Q: The target is prefoldin subunit beta from Candidatus Altarchaeales: MEMQDEVRNKIMQYQQMQEGLQYFMIQEQQLKSKISESEEALKKIENYNEGKIYAIVGRIMVETKKDETIAKLKEDKDIAEVRLKSMERQEAKLKEGITKLGTELQTFLQQAQPTQGGN

The starting binder is this nanobody: QVQLVESGGGLVQAGGSLRLSCAASGLFYPNNALAWFRRAPGKEREFVAAINGDDDSTYYADSVKGRFTISRDHAKNTVSLQMNSLRPEDTAVYYCAATFLNLDDDAYEDWIYYYWGQGTRVTVSA

Structure prediction before any mutation:
């Protein structure tokens, strides 16, 4: 029936939007972890005045310079922070869309069963 | 399951034209934005073009403006990329991508797109 197909399509849309939301949440958590790791590394390296510093590159450690490592960590953190803000903005838009679709679905179901909705 | 299947790739001489197509199945949200990205050998994936789901507004990478045209057939749920005046540097695997979001300044970012096809190869000979 046409009504059941419309309800099915809206339910599928709602589920797909929820999948998108989960995708953004996972990506945001990964970015937050990267930012936290960069902040911790910056705190430890800025007070490290003597001795050698090493970067992990895949399976090996490579000696690196303090000033270059600090600059790289700050850059990586800044890039991750910008991307995180953009993802959070997109997540908010997706949540708004999910809410609107949920309301439309409730309205649609009430129109299909007019004696059960309302108050 | 969402599936994006690209077609229309092939070998073409510089100055020639190709039309890529992407069939999208299992997408139920009517405002899905669709895009094309490409990856040349040894390079990172880069944005080519996108079409916004709500108003069909279009976005293009600077390198393809005026040569490529993205279009959408809502009845067939397909997106196409008309590629004219092809150059050897357009040689790449072209990927179709989709998102539920309305596009804005982020249209060129690959992380906004949740669904991806496996790609179709385009080779432009000198």
């Amino acid at each position: 029936m046409e009504m059941q197909d419309e309800v099915r399509n809206k339910i599928m849309q709602y589920q797909q939007m929820q999948e998108g939301l989960q995708y953004f949440m996972i990506q945001e958590q990964q970015l937050k972890s990267k930012i936290s790791e960069s902040e911790e590394a910056l705190k430890k390296i800025e007070n490290y005045n003597e001795g050698k510093i090493y970067a992990i590159v895949g399976r090996i450690m490579v000696e690196t310079k303090k000033d270059e490592t600090i600059a790289k960590l700050k850059e990586d953190k800044d890039i991750a922070e910008v991307r995180l803000k953009s993802m959070e903005r997109q997540e908010a838009k997706l949540k708004e869309g999910i809410t609107k679709l949920g309301t439309e679905l409730q309205t649609f179901l009430q129109q299909a069963q007019p004696t059960q909705g309302g108050n | 399951q969402v599936q994006l299947v690209e077609s229309g790739g092939g070998l073409v001489q510089a100055g020639g034209s190709l039309r890529l197509s992407c069939a999208a199945s299992g997408l139920f949200y009517p405002n899905n934005a669709l895009a094309w990205f490409r990856r040349a050998p040894g390079k990172e994936r880069e944005f080519v073009a996108a079409i916004n789901g709500d108003d069909d507004s279009t976005y293009y990478a600077d390198s393809v403006k005026g040569r490529f045209t993205i279009s959408r057939d809502h009845a067939k749920n397909t997106v196409s990329l008309q590629m004219n005046s092809l150059r050897p540097e357009d040689t790449a695997v072209y990927y179709c991508a989709a998102t539920f979001l309305n596009l804005d300044d982020d249209a060129y970012e690959d992380w906004i797109y949740y669904y991806w096809g496996q790609g179709t190869r385009v080779t432009v000979s000198a």

A: All structures and outcomes here are computed rather than measured, with each effect judged by comparing predicted interfaces.

Q: The first round edits the binder's tyrosine 29 to glutamine in CDR1 and tryptophan 111 to tyrosine in CDR3. What happens?

A: Predicted binding is about the same, so the starting design stays. Gln29 gives up the packing against target Gln13 and Met17. Tyr111 keeps target Arg83 and Met87 but loses Phe24, Ser86, Gln90 and a backbone hydrogen bond to Tyr23. Much of the tryptophan's broad footprint seems dispensable.

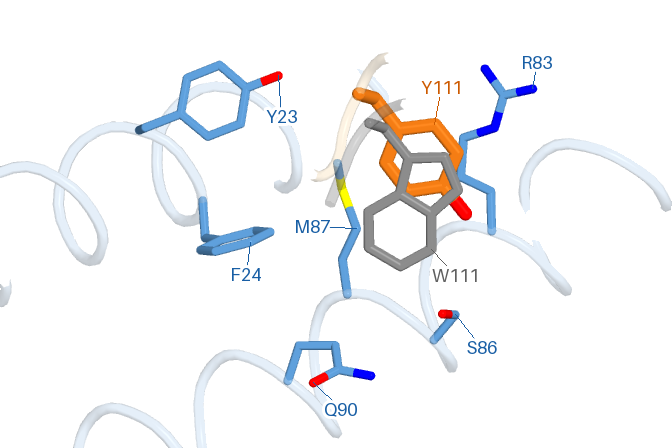
Tryptophan 111 to tyrosine, with the old side chain gray, the new one orange, and target residues including Tyr23, Arg83 and Met87 blue. Only one of the repeated predictions is pictured each time, with dashes for its possible hydrogen bonds; only those that persist from model to model count as bonds in the text.

Q: What about tyrosine 29 to phenylalanine with tryptophan 111 to glutamate?

A: The pair comes out level and is not kept. Phe29 preserves the packing on target Gln13 and Met17 without a hydroxyl. Glu111 retains only target Met87, but new polar contacts may compensate: binder Asp106 with target Lys93, and binder Glu109 with target Ser86.

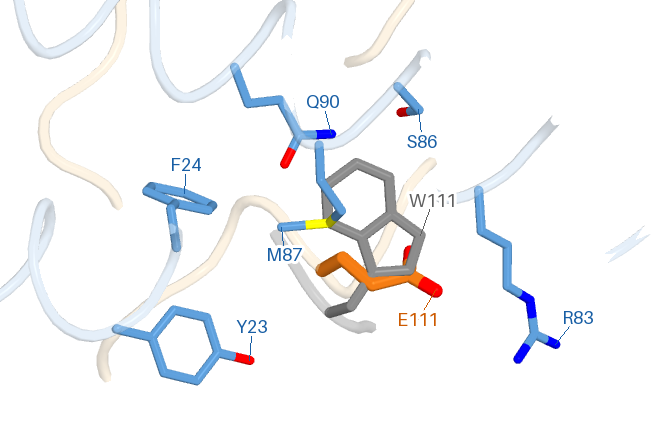
Tryptophan 111 to glutamate, with target Arg83, Ser86 and Met87.

Q: And phenylalanine 28 to threonine in CDR1, with phenylalanine 100 to threonine in CDR3?

A: Predicted affinity hardly moves, and neither is adopted. Though smaller, Thr28 still reaches target Met12 and Gln13, and Thr100 target Gln16. Binder Tyr29 loses its packing, while binder Val2 meets target Gln16.

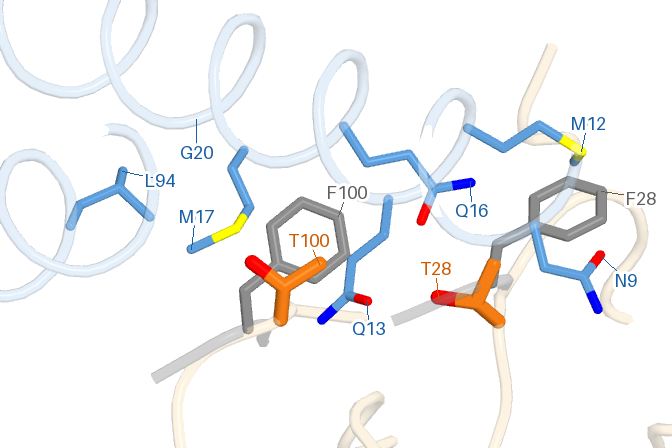
Phenylalanines 28 and 100 to threonine, with target Met12, Gln13 and Gln16.

Q: How do phenylalanine 28 to tyrosine and tyrosine 29 to phenylalanine fare?

A: They are predicted to be harmless, but bring no gain and are dropped. Tyr28 spreads across target Asn9, Met12 and Gln13 while losing the backbone hydrogen bond to Gln16. Phe29 holds only target Met17.

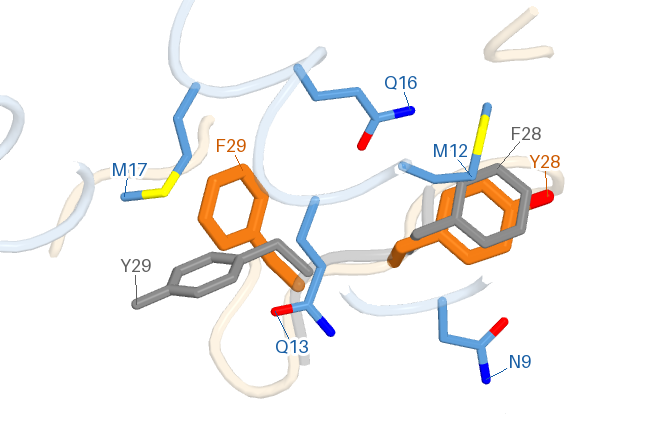
Phenylalanine 28 to tyrosine and tyrosine 29 to phenylalanine, with target Met12, Gln13 and Met17.

Q: What does phenylalanine 100 to valine do alone?

A: It ties in the prediction with the starting sequence, still the best design so far. Valine keeps the hydrophobic contact with target Met17 and leaves target Gln16, which binder Val2 picks up. The ring appears unnecessary.

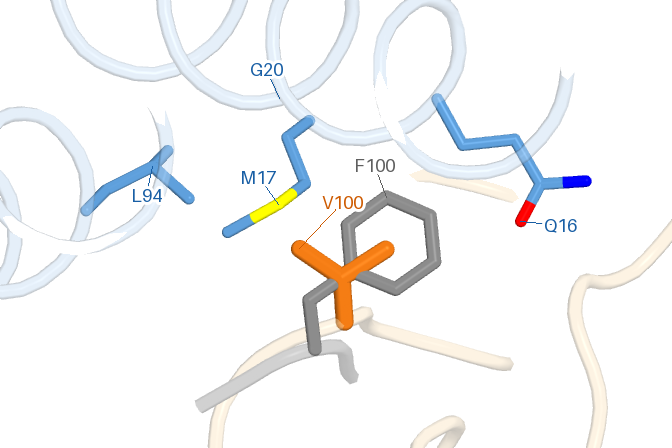
Phenylalanine 100 to valine, with target Gln16 and Met17.

Q: What follows from leucine 101 to valine and aspartate 104 to glycine, both in CDR3?

A: Predicted binding is essentially unchanged, and both are set aside. The shorter Val101 touches target Phe24 and Gln90 but no longer Leu94. Glycine removes the salt bridges to target Arg89 and Lys93, and binder Asp106 loses its bridge too. The contacts don't explain why this costs so little.

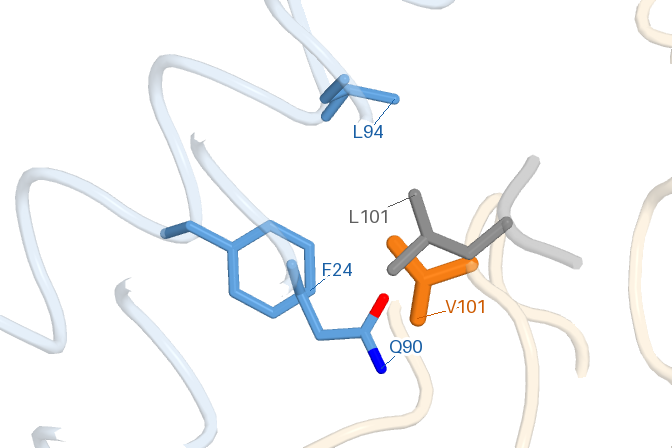
Leucine 101 to valine, with target Phe24, Gln90 and Leu94.

Q: Suppose aspartate 104 to glycine comes with nearby asparagine 102 to serine?

A: The prediction is level again, so nothing carries forward. Ser102, like the asparagine, only grazes target Gln90. Binder positions 104 and 106 again lose their salt bridges, perhaps cheaply because water competes for such charges.

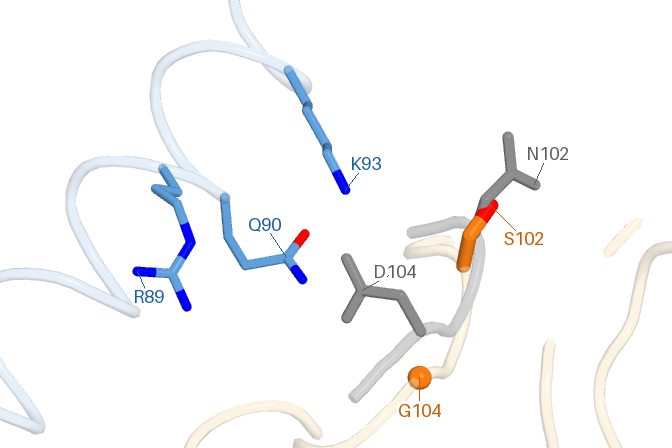
Asparagine 102 to serine and aspartate 104 to glycine, with target Arg89, Gln90 and Lys93.

Q: How about leucine 27 to isoleucine in CDR1 and tyrosine 115 to lysine in CDR3?

A: Predicted affinity holds steady, and the pair is not retained. Leu27 only brushes target Gln16, whereas Ile27 bonds to it through the backbone and rests against Asn9, Met12 and Gln13. Lys115 turns a hydrogen bond with target Glu19 into a salt bridge. Contacts lost by binder Gly26, Phe28 and Phe100 may offset these gains.

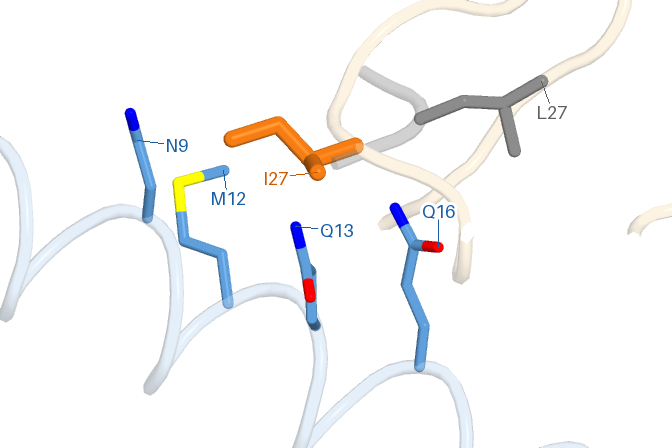
Leucine 27 to isoleucine, with target Asn9, Met12, Gln13 and Gln16.

Q: What comes of tryptophan 111 to leucine?

A: Predicted binding is stronger, making this the best design so far. Leu111 keeps the backbone hydrogen bond to target Tyr23 and the packing on Arg83 and Met87, while releasing Phe24, Ser86 and Gln90. Binder Phe100 now reaches target Leu94, and binder Leu101 and Asn102 engage target Lys93. Since the tyrosine and glutamate designs gain nothing, a compact aliphatic side chain may be what lets the loop settle better.

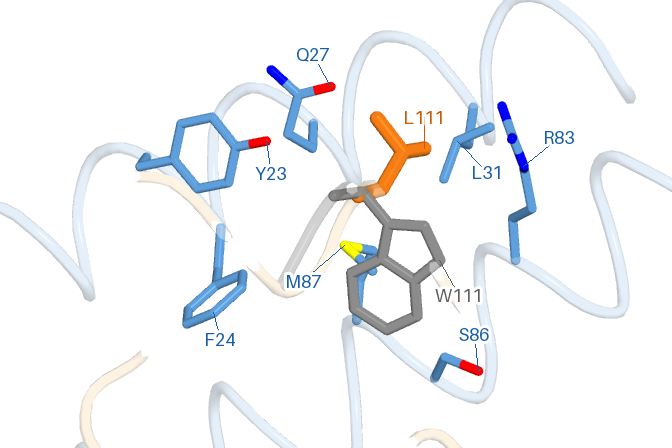
Tryptophan 111 to leucine, with target Tyr23, Arg83 and Met87.

Q: On that design, what do glutamate 109 to aspartate and tyrosine 114 to proline do in CDR3?

A: They come out ahead in the prediction, and both join Leu111. Asp109 keeps the salt bridge to target Arg83 without the glutamate's packing. Pro114 stays against target Tyr23 and Phe24 but leaves Gly20. Binder Tyr29 gains a backbone hydrogen bond to target Gln16, while binder Asp104 loses its bridge to target Lys93. Proline may stiffen the loop, but neither edit can be credited separately.

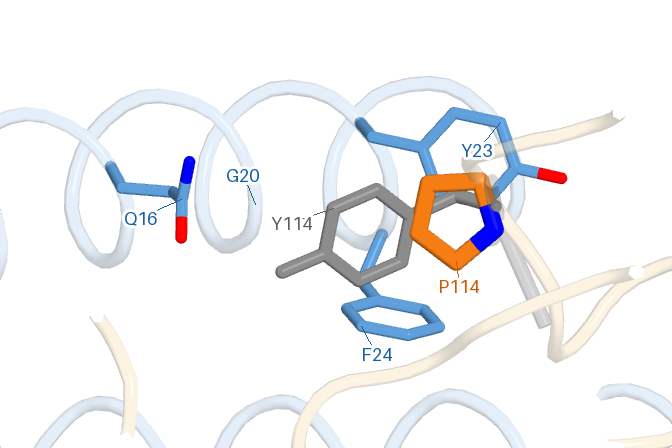
Tyrosine 114 to proline, with target Gly20, Tyr23 and Phe24.

Q: And aspartate 104 to tyrosine?

A: It is expected to leave affinity about where it is, so aspartate stays. In this design Asp104 scarcely reaches target Arg89. The tyrosine lies against that arginine, and binder Leu101 regains target Leu94, without evident benefit.

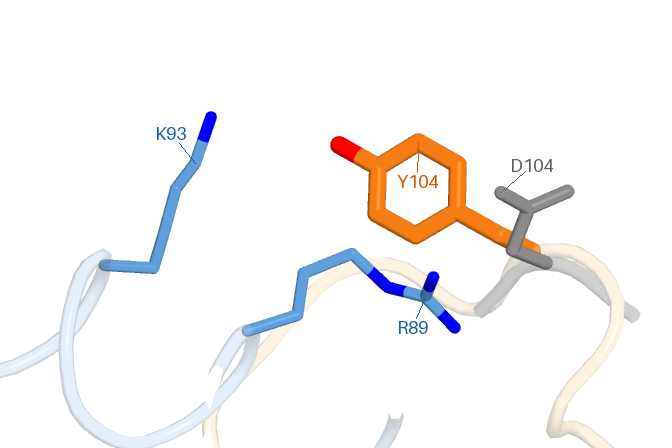
Aspartate 104 to tyrosine, with target Arg89 and Lys93.

Q: What about glycine 26 to tyrosine in CDR1?

A: The edit is predicted to be harmless, though it is not kept. Either residue hydrogen-bonds to target Gln16 through its backbone, and the ring finds no partner, which probably explains the tie.

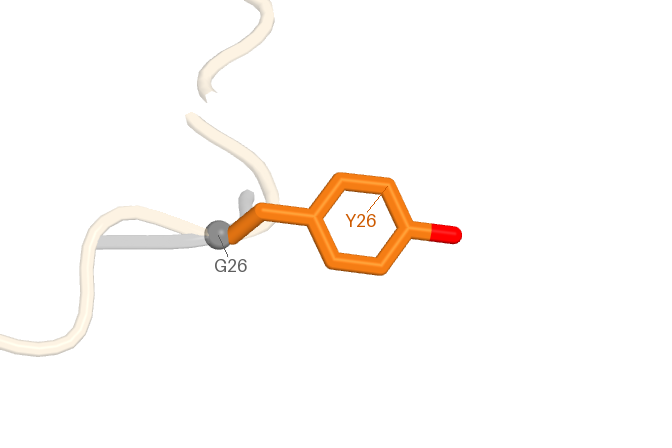
Glycine 26 to tyrosine, with no target residue near enough to draw.

Q: How does phenylalanine 100 to valine fare alongside isoleucine 112 to leucine in CDR3?

A: Predicted affinity rises, and both enter the best design so far. Val100 keeps target Gly20 and Leu94, shedding Gln16 and Met17. Leu112 adds target Gln90 to the existing Met87 contact. Binder Leu101, Leu103 and Leu111 gain target Phe24, Gln90 and Leu31, respectively, suggesting a snugger loop. Valine alone is neutral in round five, which points toward Leu112, but the surrounding sequence differs, so the credit is uncertain.

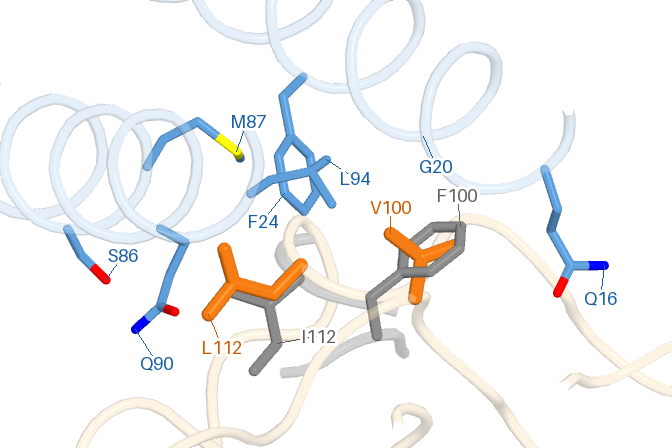
Phenylalanine 100 to valine and isoleucine 112 to leucine, with target Gly20, Met87, Gln90 and Leu94.

Q: What happens with phenylalanine 28 to threonine plus aspartate 104 to tyrosine?

A: Predicted binding is weaker, so both are discarded. Thr28 keeps target Met12 and Gln16 and adds hydrogen bonding to Gln13. Asp104 forms a salt bridge with target Arg89 in this design, whereas Tyr104 finds no lasting contact. That loss may matter, but earlier designs tolerate both edits and the loss of this bridge, so the cause is unresolved.

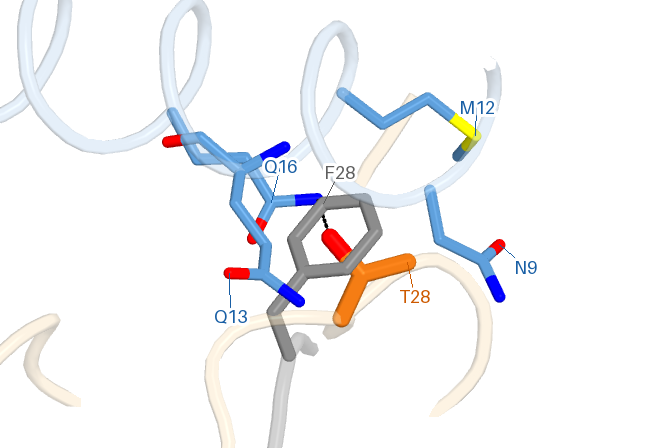
Phenylalanine 28 to threonine, with target Met12, Gln13 and Gln16.

Q: And phenylalanine 28 to tyrosine with aspartate 54 to serine in CDR2?

A: The prediction shows no real difference, and neither is kept. Tyr28 adds target Gln13 to the phenylalanine's contacts, while binder position 54 has no stable partner either way. CDR3 gains some packing and loses some.

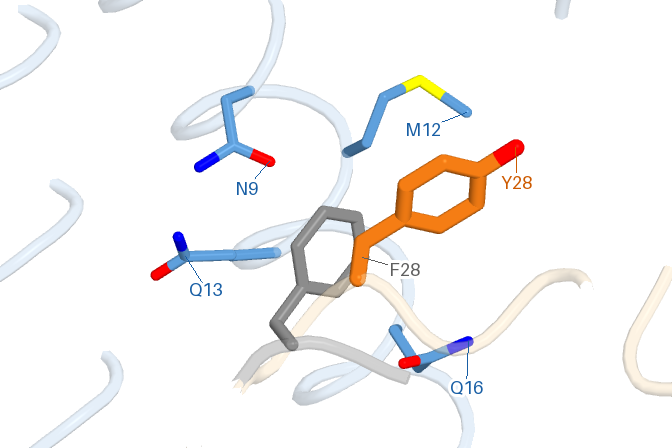
Phenylalanine 28 to tyrosine, with target Met12, Gln13 and Gln16.

Q: Which design is best overall?

A: The one from round thirteen, carrying Val100, Asp109, Leu111, Leu112 and Pro114. It comes out far ahead of the start in the prediction, with a confidently modelled interface: QVQLVESGGGLVQAGGSLRLSCAASGLFYPNNALAWFRRAPGKEREFVAAINGDDDSTYYADSVKGRFTISRDHAKNTVSLQMNSLRPEDTAVYYCAATVLNLDDDAYDDLLYPYWGQGTRVTVSA

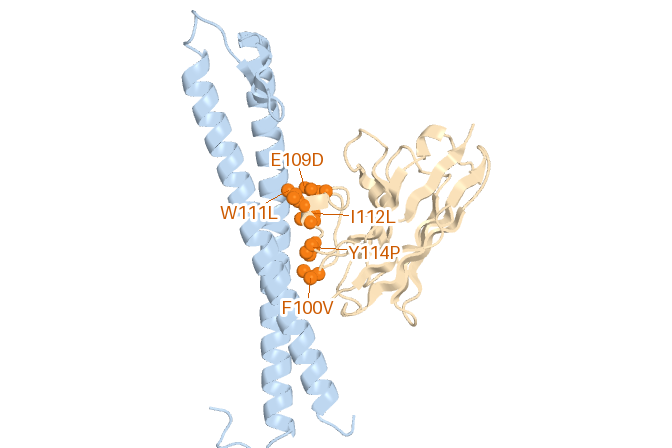
The final complex, with the target pale blue, the binder pale orange and side chains changed from the start as orange spheres.

Q: What does this target want from a binder?

A: The predictions favor a CDR3 that lays compact hydrophobic side chains along the target's helices. Binder Val100 and Leu101 cover target Gly20, Phe24 and Leu94; binder Leu111 and Leu112 cover target Leu31, Met87 and Gln90; and binder Pro114 meets target Tyr23.

Acidic residues complement the neighboring arginines: binder Asp104, Asp105 and Asp106 pair with target Arg89, and binder Asp109 and Asp110 with target Arg83. Backbone hydrogen bonds link binder Asn102 to target Lys93, binder Leu111 to target Tyr23, and CDR1 to target Gln16.

Extra aromatic bulk offers little: leucine is favored over tryptophan at binder position 111, and tyrosine at 26, 28 or 104 brings no predicted gain. The predictions also argue against combining Thr28 with Tyr104 in this binder, even though each looks harmless in an earlier design.